Reshaping a nanobody around a phenylalanine of a CENP-V/GFA protein

A phenylalanine in a loop near the target's C terminus sits at the heart of this site, offering both an aromatic ring and a backbone open to hydrogen bonding. The target is a CENP-V/GFA domain-containing protein from Mycenaceae, and the binder is a nanobody. Every structure and effect described here comes from computational prediction, with no binding measured.

Target sequence: MSESSEPIVRKGSCFCGDVSYAVKGKPLFSLYCHCTQCQRADGAAFVSCIHFPNSAFSWTYAAEKAPDVEPLKSFTLYRCKSCRSCAATQMSDNQNWALRATQMERDENGKIKDWDNLKPTGHIFYGTRVVDVADDLPKWEGFPGSAKIA

Starting nanobody: QVQLQESGGGLEQAGDSLRLSCAASGLTISTYQMGWFRQAPGKEREFVAYIDSFFDSGYYTNSVKGRFTISRDNAKNTVYLQMNSLKPEDTAVYYCARAKGAFGFLTPEYFEYWGQGTQVTVSS

Numbering runs sequentially along each chain and follows no antibody scheme. The phenylalanine is target Phe143, and the nanobody meets it with Tyr50 in CDR2 and Phe103 and Leu106 in CDR3. Each variant is built on the baseline, the best design so far, and compared with it.

Checked in silico, Y50M looks like a large downgrade in binding. Binder Tyr50 rests against target Phe143 and hydrogen-bonds to its backbone, whereas the methionine variant cannot be placed reliably on the target. Methionine is hydrophobic but has neither ring nor hydroxyl, so one or both probably matter here.

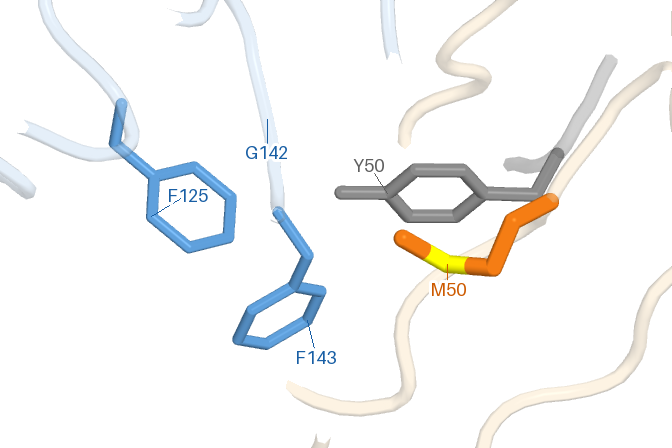
Y50M beside target Phe125, Gly142 and Phe143, with the old side chain gray, the new one orange and the target blue. Here and below, any dashes link polar atoms that lie close in one sampled model; the discussion ignores those that don't recur across predictions.

The thing to know about G104P/L106Q is that it is predicted to weaken the interaction greatly. In CDR3, Gly104 only grazes target Phe143, while Leu106 lies along target residues 143 to 146 and makes a backbone-to-backbone hydrogen bond with Pro144. The variant has no dependable pose. Proline restricts the loop and glutamine makes a nonpolar contact polar, and either could be responsible.

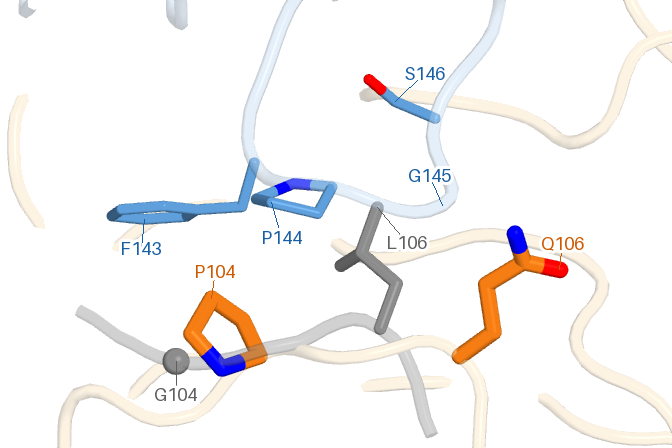
G104P/L106Q near target Phe143, Pro144, Gly145 and Ser146.

Predicted binding under T31N is preserved. This CDR1 position touches target Lys73 with either small polar side chain, which suggests an undemanding contact. The baseline keeps threonine.

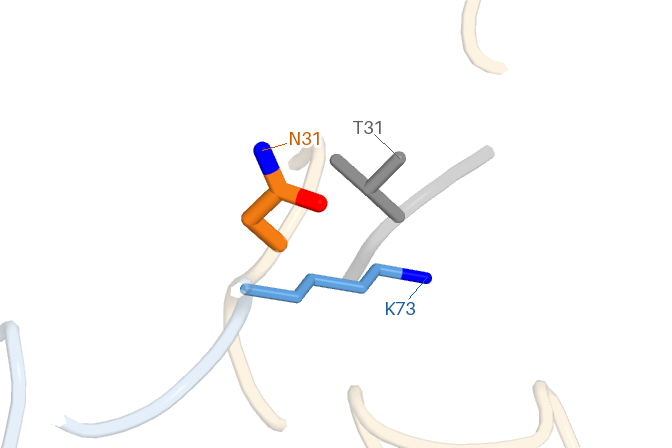
T31N next to target Lys73.

It seems from the model that F54S/L106F binds far less strongly than the baseline, with no settled pose. Serine removes the CDR2 ring that leans on target Gln37 and Phe75, while phenylalanine at 106 may crowd the loop around target Pro144. Their effects cannot be separated.

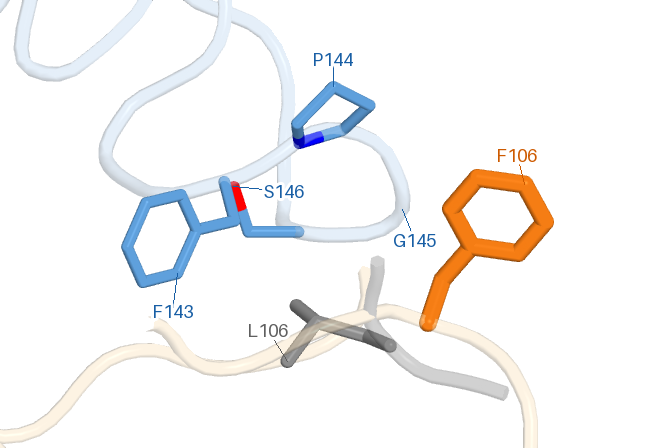
L106F near target Phe143 to Ser146, with the variant laid onto the earlier design's pose.

The computed verdict on L106G is sharply reduced binding, and the placement again becomes uncertain. This replacement isolates position 106. Glycine can still make backbone hydrogen bonds, so the likely cost is losing leucine's cover over target residues 143 to 146, together with a floppier CDR3.

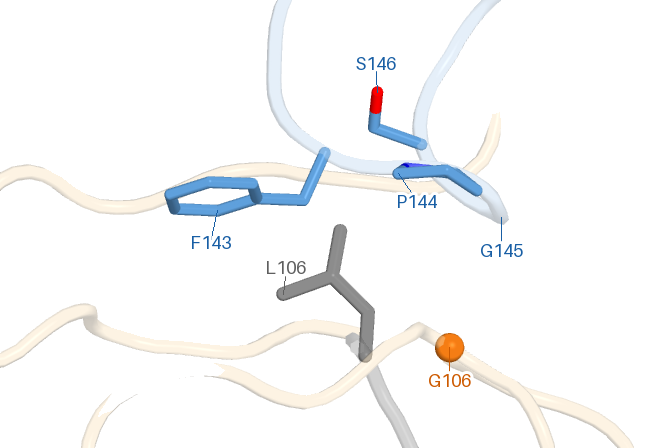
L106G against target Phe143, Pro144, Gly145 and Ser146.

Against the target, the A102L form is predicted to perform better than the baseline. Alanine in CDR3 only skims target Ser74, Met91, Asp93 and Phe143. Leucine settles against Ser74, Ser92 and Asp93, with a backbone hydrogen bond to Asp93, and the backbone of binder Lys100 gains one to target Gln95. The longer side chain probably fills spare room and steadies the loop, showing that polar residues can offer a useful packing surface. A102L joins the baseline.

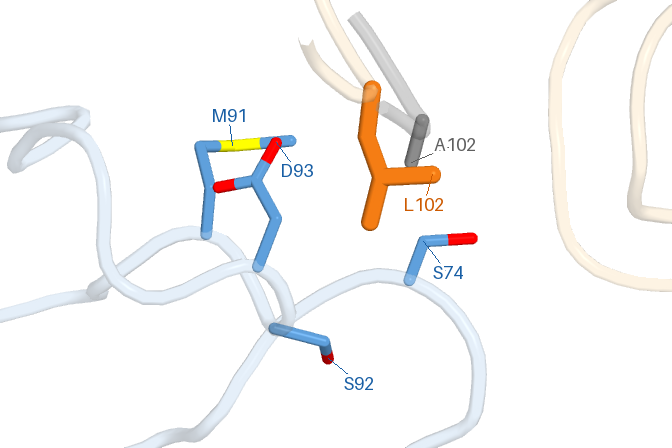
A102L among target Ser74, Met91, Ser92 and Asp93.

Checked computationally, F105Y/L106I looks like a major downgrade. Tyrosine keeps the contacts of binder Phe105 with target Phe29 and Pro144. Isoleucine keeps the backbone bond to Pro144 but no longer nestles against that residue or Ser146. Farther off, binder Asn62 and Lys65 lose contacts with target Lys148 and Glu141, although others appear at Lys73, Gln37 and Cys35. Isoleucine's early branch may fit poorly, but the added hydroxyl at 105 could also contribute.

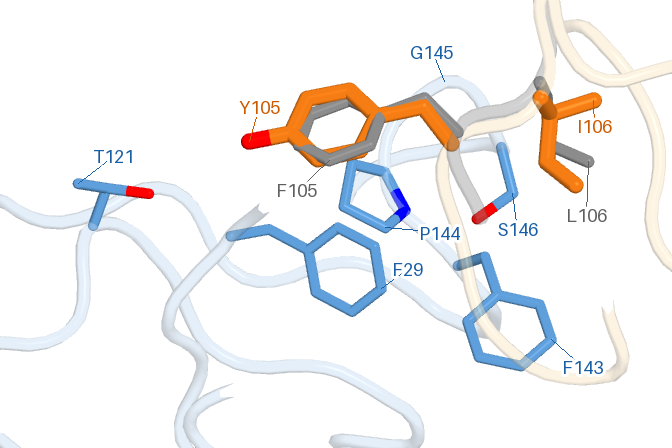
F105Y/L106I beside target Phe29 and Phe143 to Ser146.

The thing to know about F54I/F55E is that it strengthens the modelled interaction. In the current baseline, binder Phe54 contacts target Lys73 and Ser74, with a backbone hydrogen bond to Lys73, and Phe55 brushes Thr36 and Gln37. Both new side chains make only glancing contact, yet binder Phe103 now reaches target Met91. Shedding bulk from CDR2 may let CDR3 seat better, though neither replacement can be credited alone. Both are carried forward.

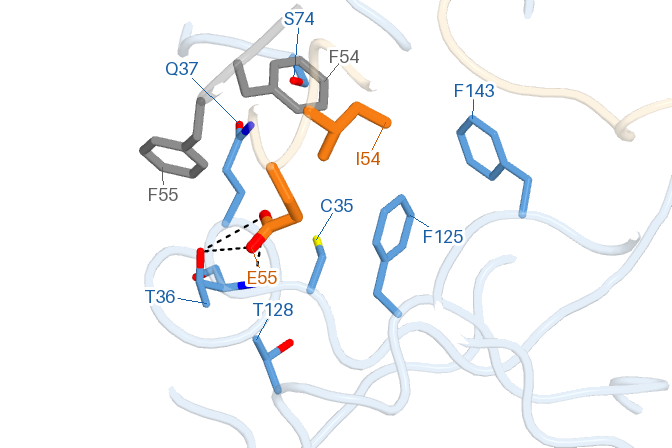
F54I/F55E near target Thr36, Gln37 and Ser74.

Predicted binding under D52I is impaired. Binder Asp52 has no lasting contact with the target, whereas isoleucine reaches target Phe125, so the contacts do not explain the loss. Aspartate may help to shape CDR2.

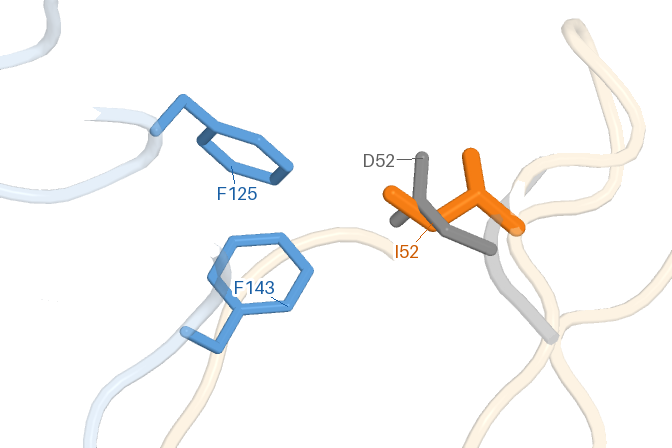
D52I facing target Phe125 and Phe143.

It seems that D52S/Y59A binds much less strongly than the baseline in the model. Serine at 52 just reaches target Phe125. Binder Tyr59 spans target Phe125, Glu141 and Gly142, but alanine retains only Glu141, and binder Phe103 lets go of Met91. Losing the broad ring is a plausible cause, though the aspartate is missing too.

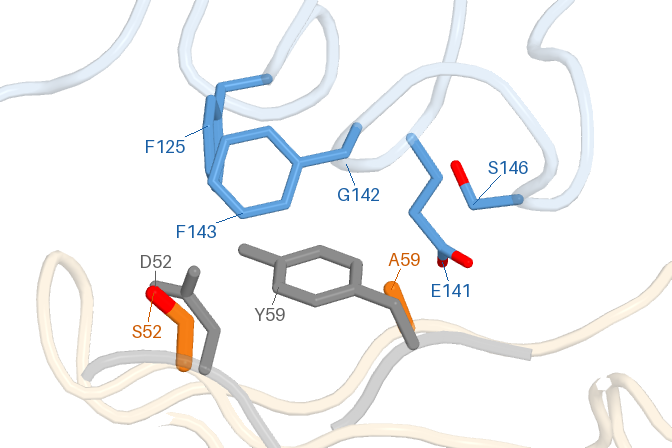
D52S/Y59A near target Phe125, Glu141 and Gly142.

The predicted verdict on Y50H/L106W is greatly reduced binding, without a trustworthy pose. Both positions grip the loop around target Phe143. Histidine is shorter than tyrosine and may miss the backbone hydrogen bond, while tryptophan may be too large for leucine's place.

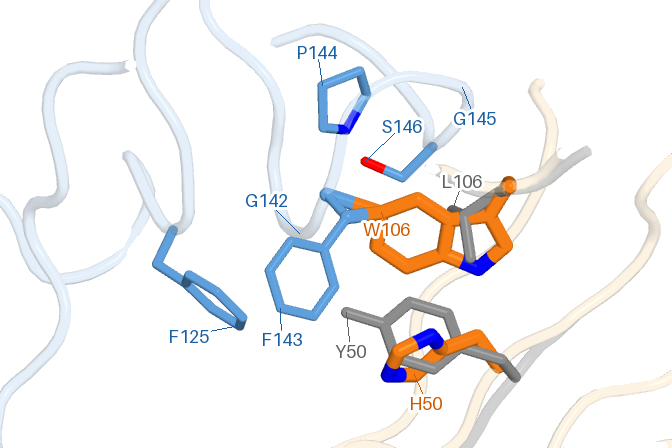
Y50H/L106W around target Phe143 to Ser146.

Against the target, the F105V form is expected to perform on a par with the baseline. Valine still touches target Phe29 and Pro144, and binder Gln33 and Tyr110 pick up contacts with Phe143 and Phe29, respectively. A smaller hydrophobic group apparently suffices, but the baseline retains Phe105.

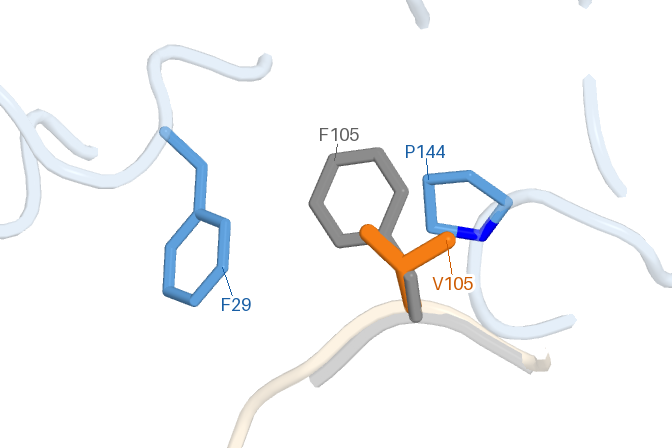
F105V beside target Phe29 and Pro144.

Checked in silico, E55F/F105E looks like a steep downgrade. The restored binder Phe55 meets target Gln37, while glutamate at 105 keeps Pro144 but loses Phe29. CDR3 also gives up its Lys100 bond to target Gln95, its Leu102 contact with Ser92 and its Phe103 contact with Met91, which Leu102 now touches instead. A charge on a nonpolar patch, renewed CDR2 bulk or both may be to blame.

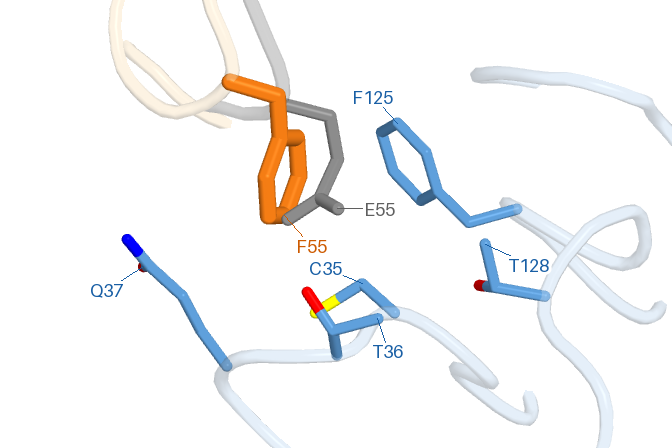
E55F near target Cys35, Thr36 and Gln37.

The thing to know about I54Y is that it weakens the computed interaction. Tyrosine presses on target Gln37, which isoleucine only brushes, but the same CDR3 contacts with Gln95, Ser92 and Met91 disappear. A large ring here may buy a local contact at the expense of the neighbouring loop.

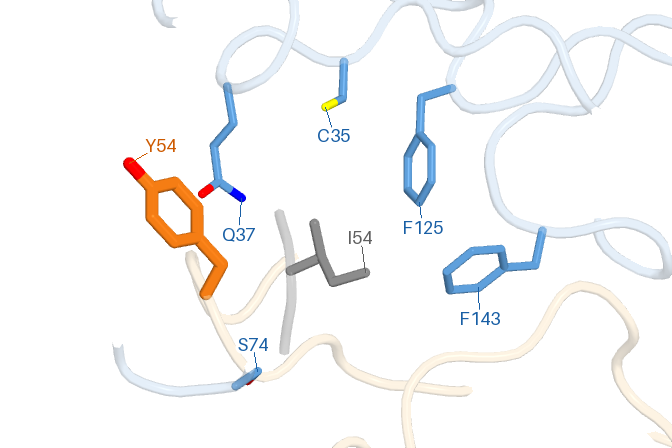
I54Y near target Gln37 and Ser74.

Modelled binding under F103L is impaired. Binder Phe103 fills a largely hydrophobic pocket of target Phe29, Leu31, His51, Met91, Ile124 and Phe143, of which leucine reaches only Phe143. Binder Leu102 trades Ser74 and Ser92 for Met91 and Phe143, and the bond to Gln95 goes. The pocket seems to need the ring's size and shape as well as its greasiness.

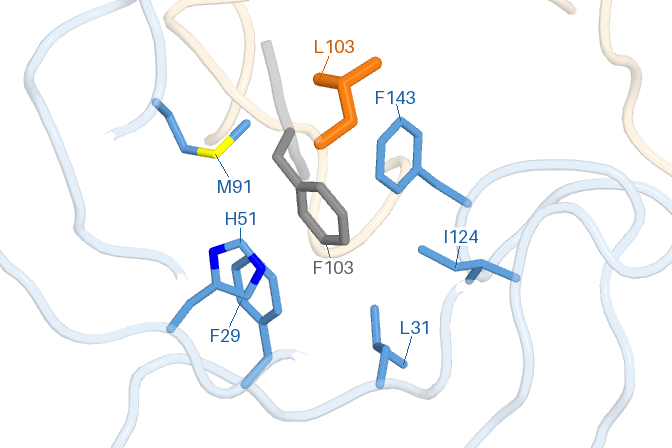
F103L among target Phe29, Leu31, His51, Met91, Ile124 and Phe143.

It seems from the prediction that Y59P/Y110L binds far less strongly than the baseline, and its pose is unresolved. Proline removes the ring covering target Phe125, Glu141 and Gly142 and may distort the binder's backbone. Tyr110 in CDR3 has only a faint contact with target Phe29, so position 59 is the likelier cause, though it is not isolated.

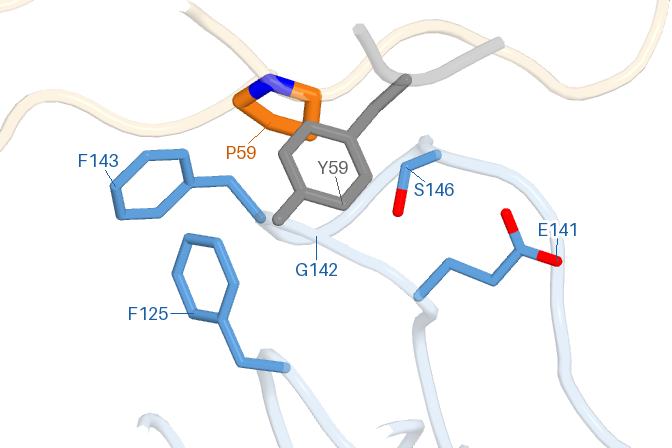
Y59P near target Phe125, Glu141 and Gly142.

The best design overall is F54I/F55E/A102L, which has a confidently modelled interface and is predicted to bind far better than the starting nanobody.

Final sequence: QVQLQESGGGLEQAGDSLRLSCAASGLTISTYQMGWFRQAPGKEREFVAYIDSIEDSGYYTNSVKGRFTISRDNAKNTVYLQMNSLKPEDTAVYYCARAKGLFGFLTPEYFEYWGQGTQVTVSS

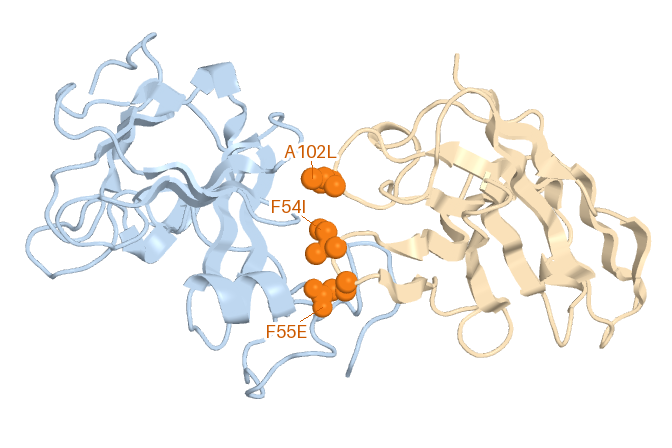
The final complex, with the target pale blue, the binder pale orange and the side chains that differ from the start as orange spheres.

The predictions favor a binder that clasps the loop around target Phe143, with tyrosine at 50 to bond to its backbone, leucine at 106 to lie along it and phenylalanine at 103 to fill the adjoining pocket. Tyrosine at 59 also appears valuable, although it is only replaced in pairs. Framework Phe47, Tyr60 and Asn62 extend the hold to target Gly145 and Ala147, and Lys65 forms a salt bridge with Glu141.

Around that core, the predictions favor leucine over alanine at 102, a nonpolar residue such as phenylalanine or valine at 105, aspartate at 52, and isoleucine with glutamate at 54 and 55. They argue against giving up Tyr50 or Leu106, shrinking Phe103, or putting a large ring at 54. A new local contact is worth little if it unsettles CDR3.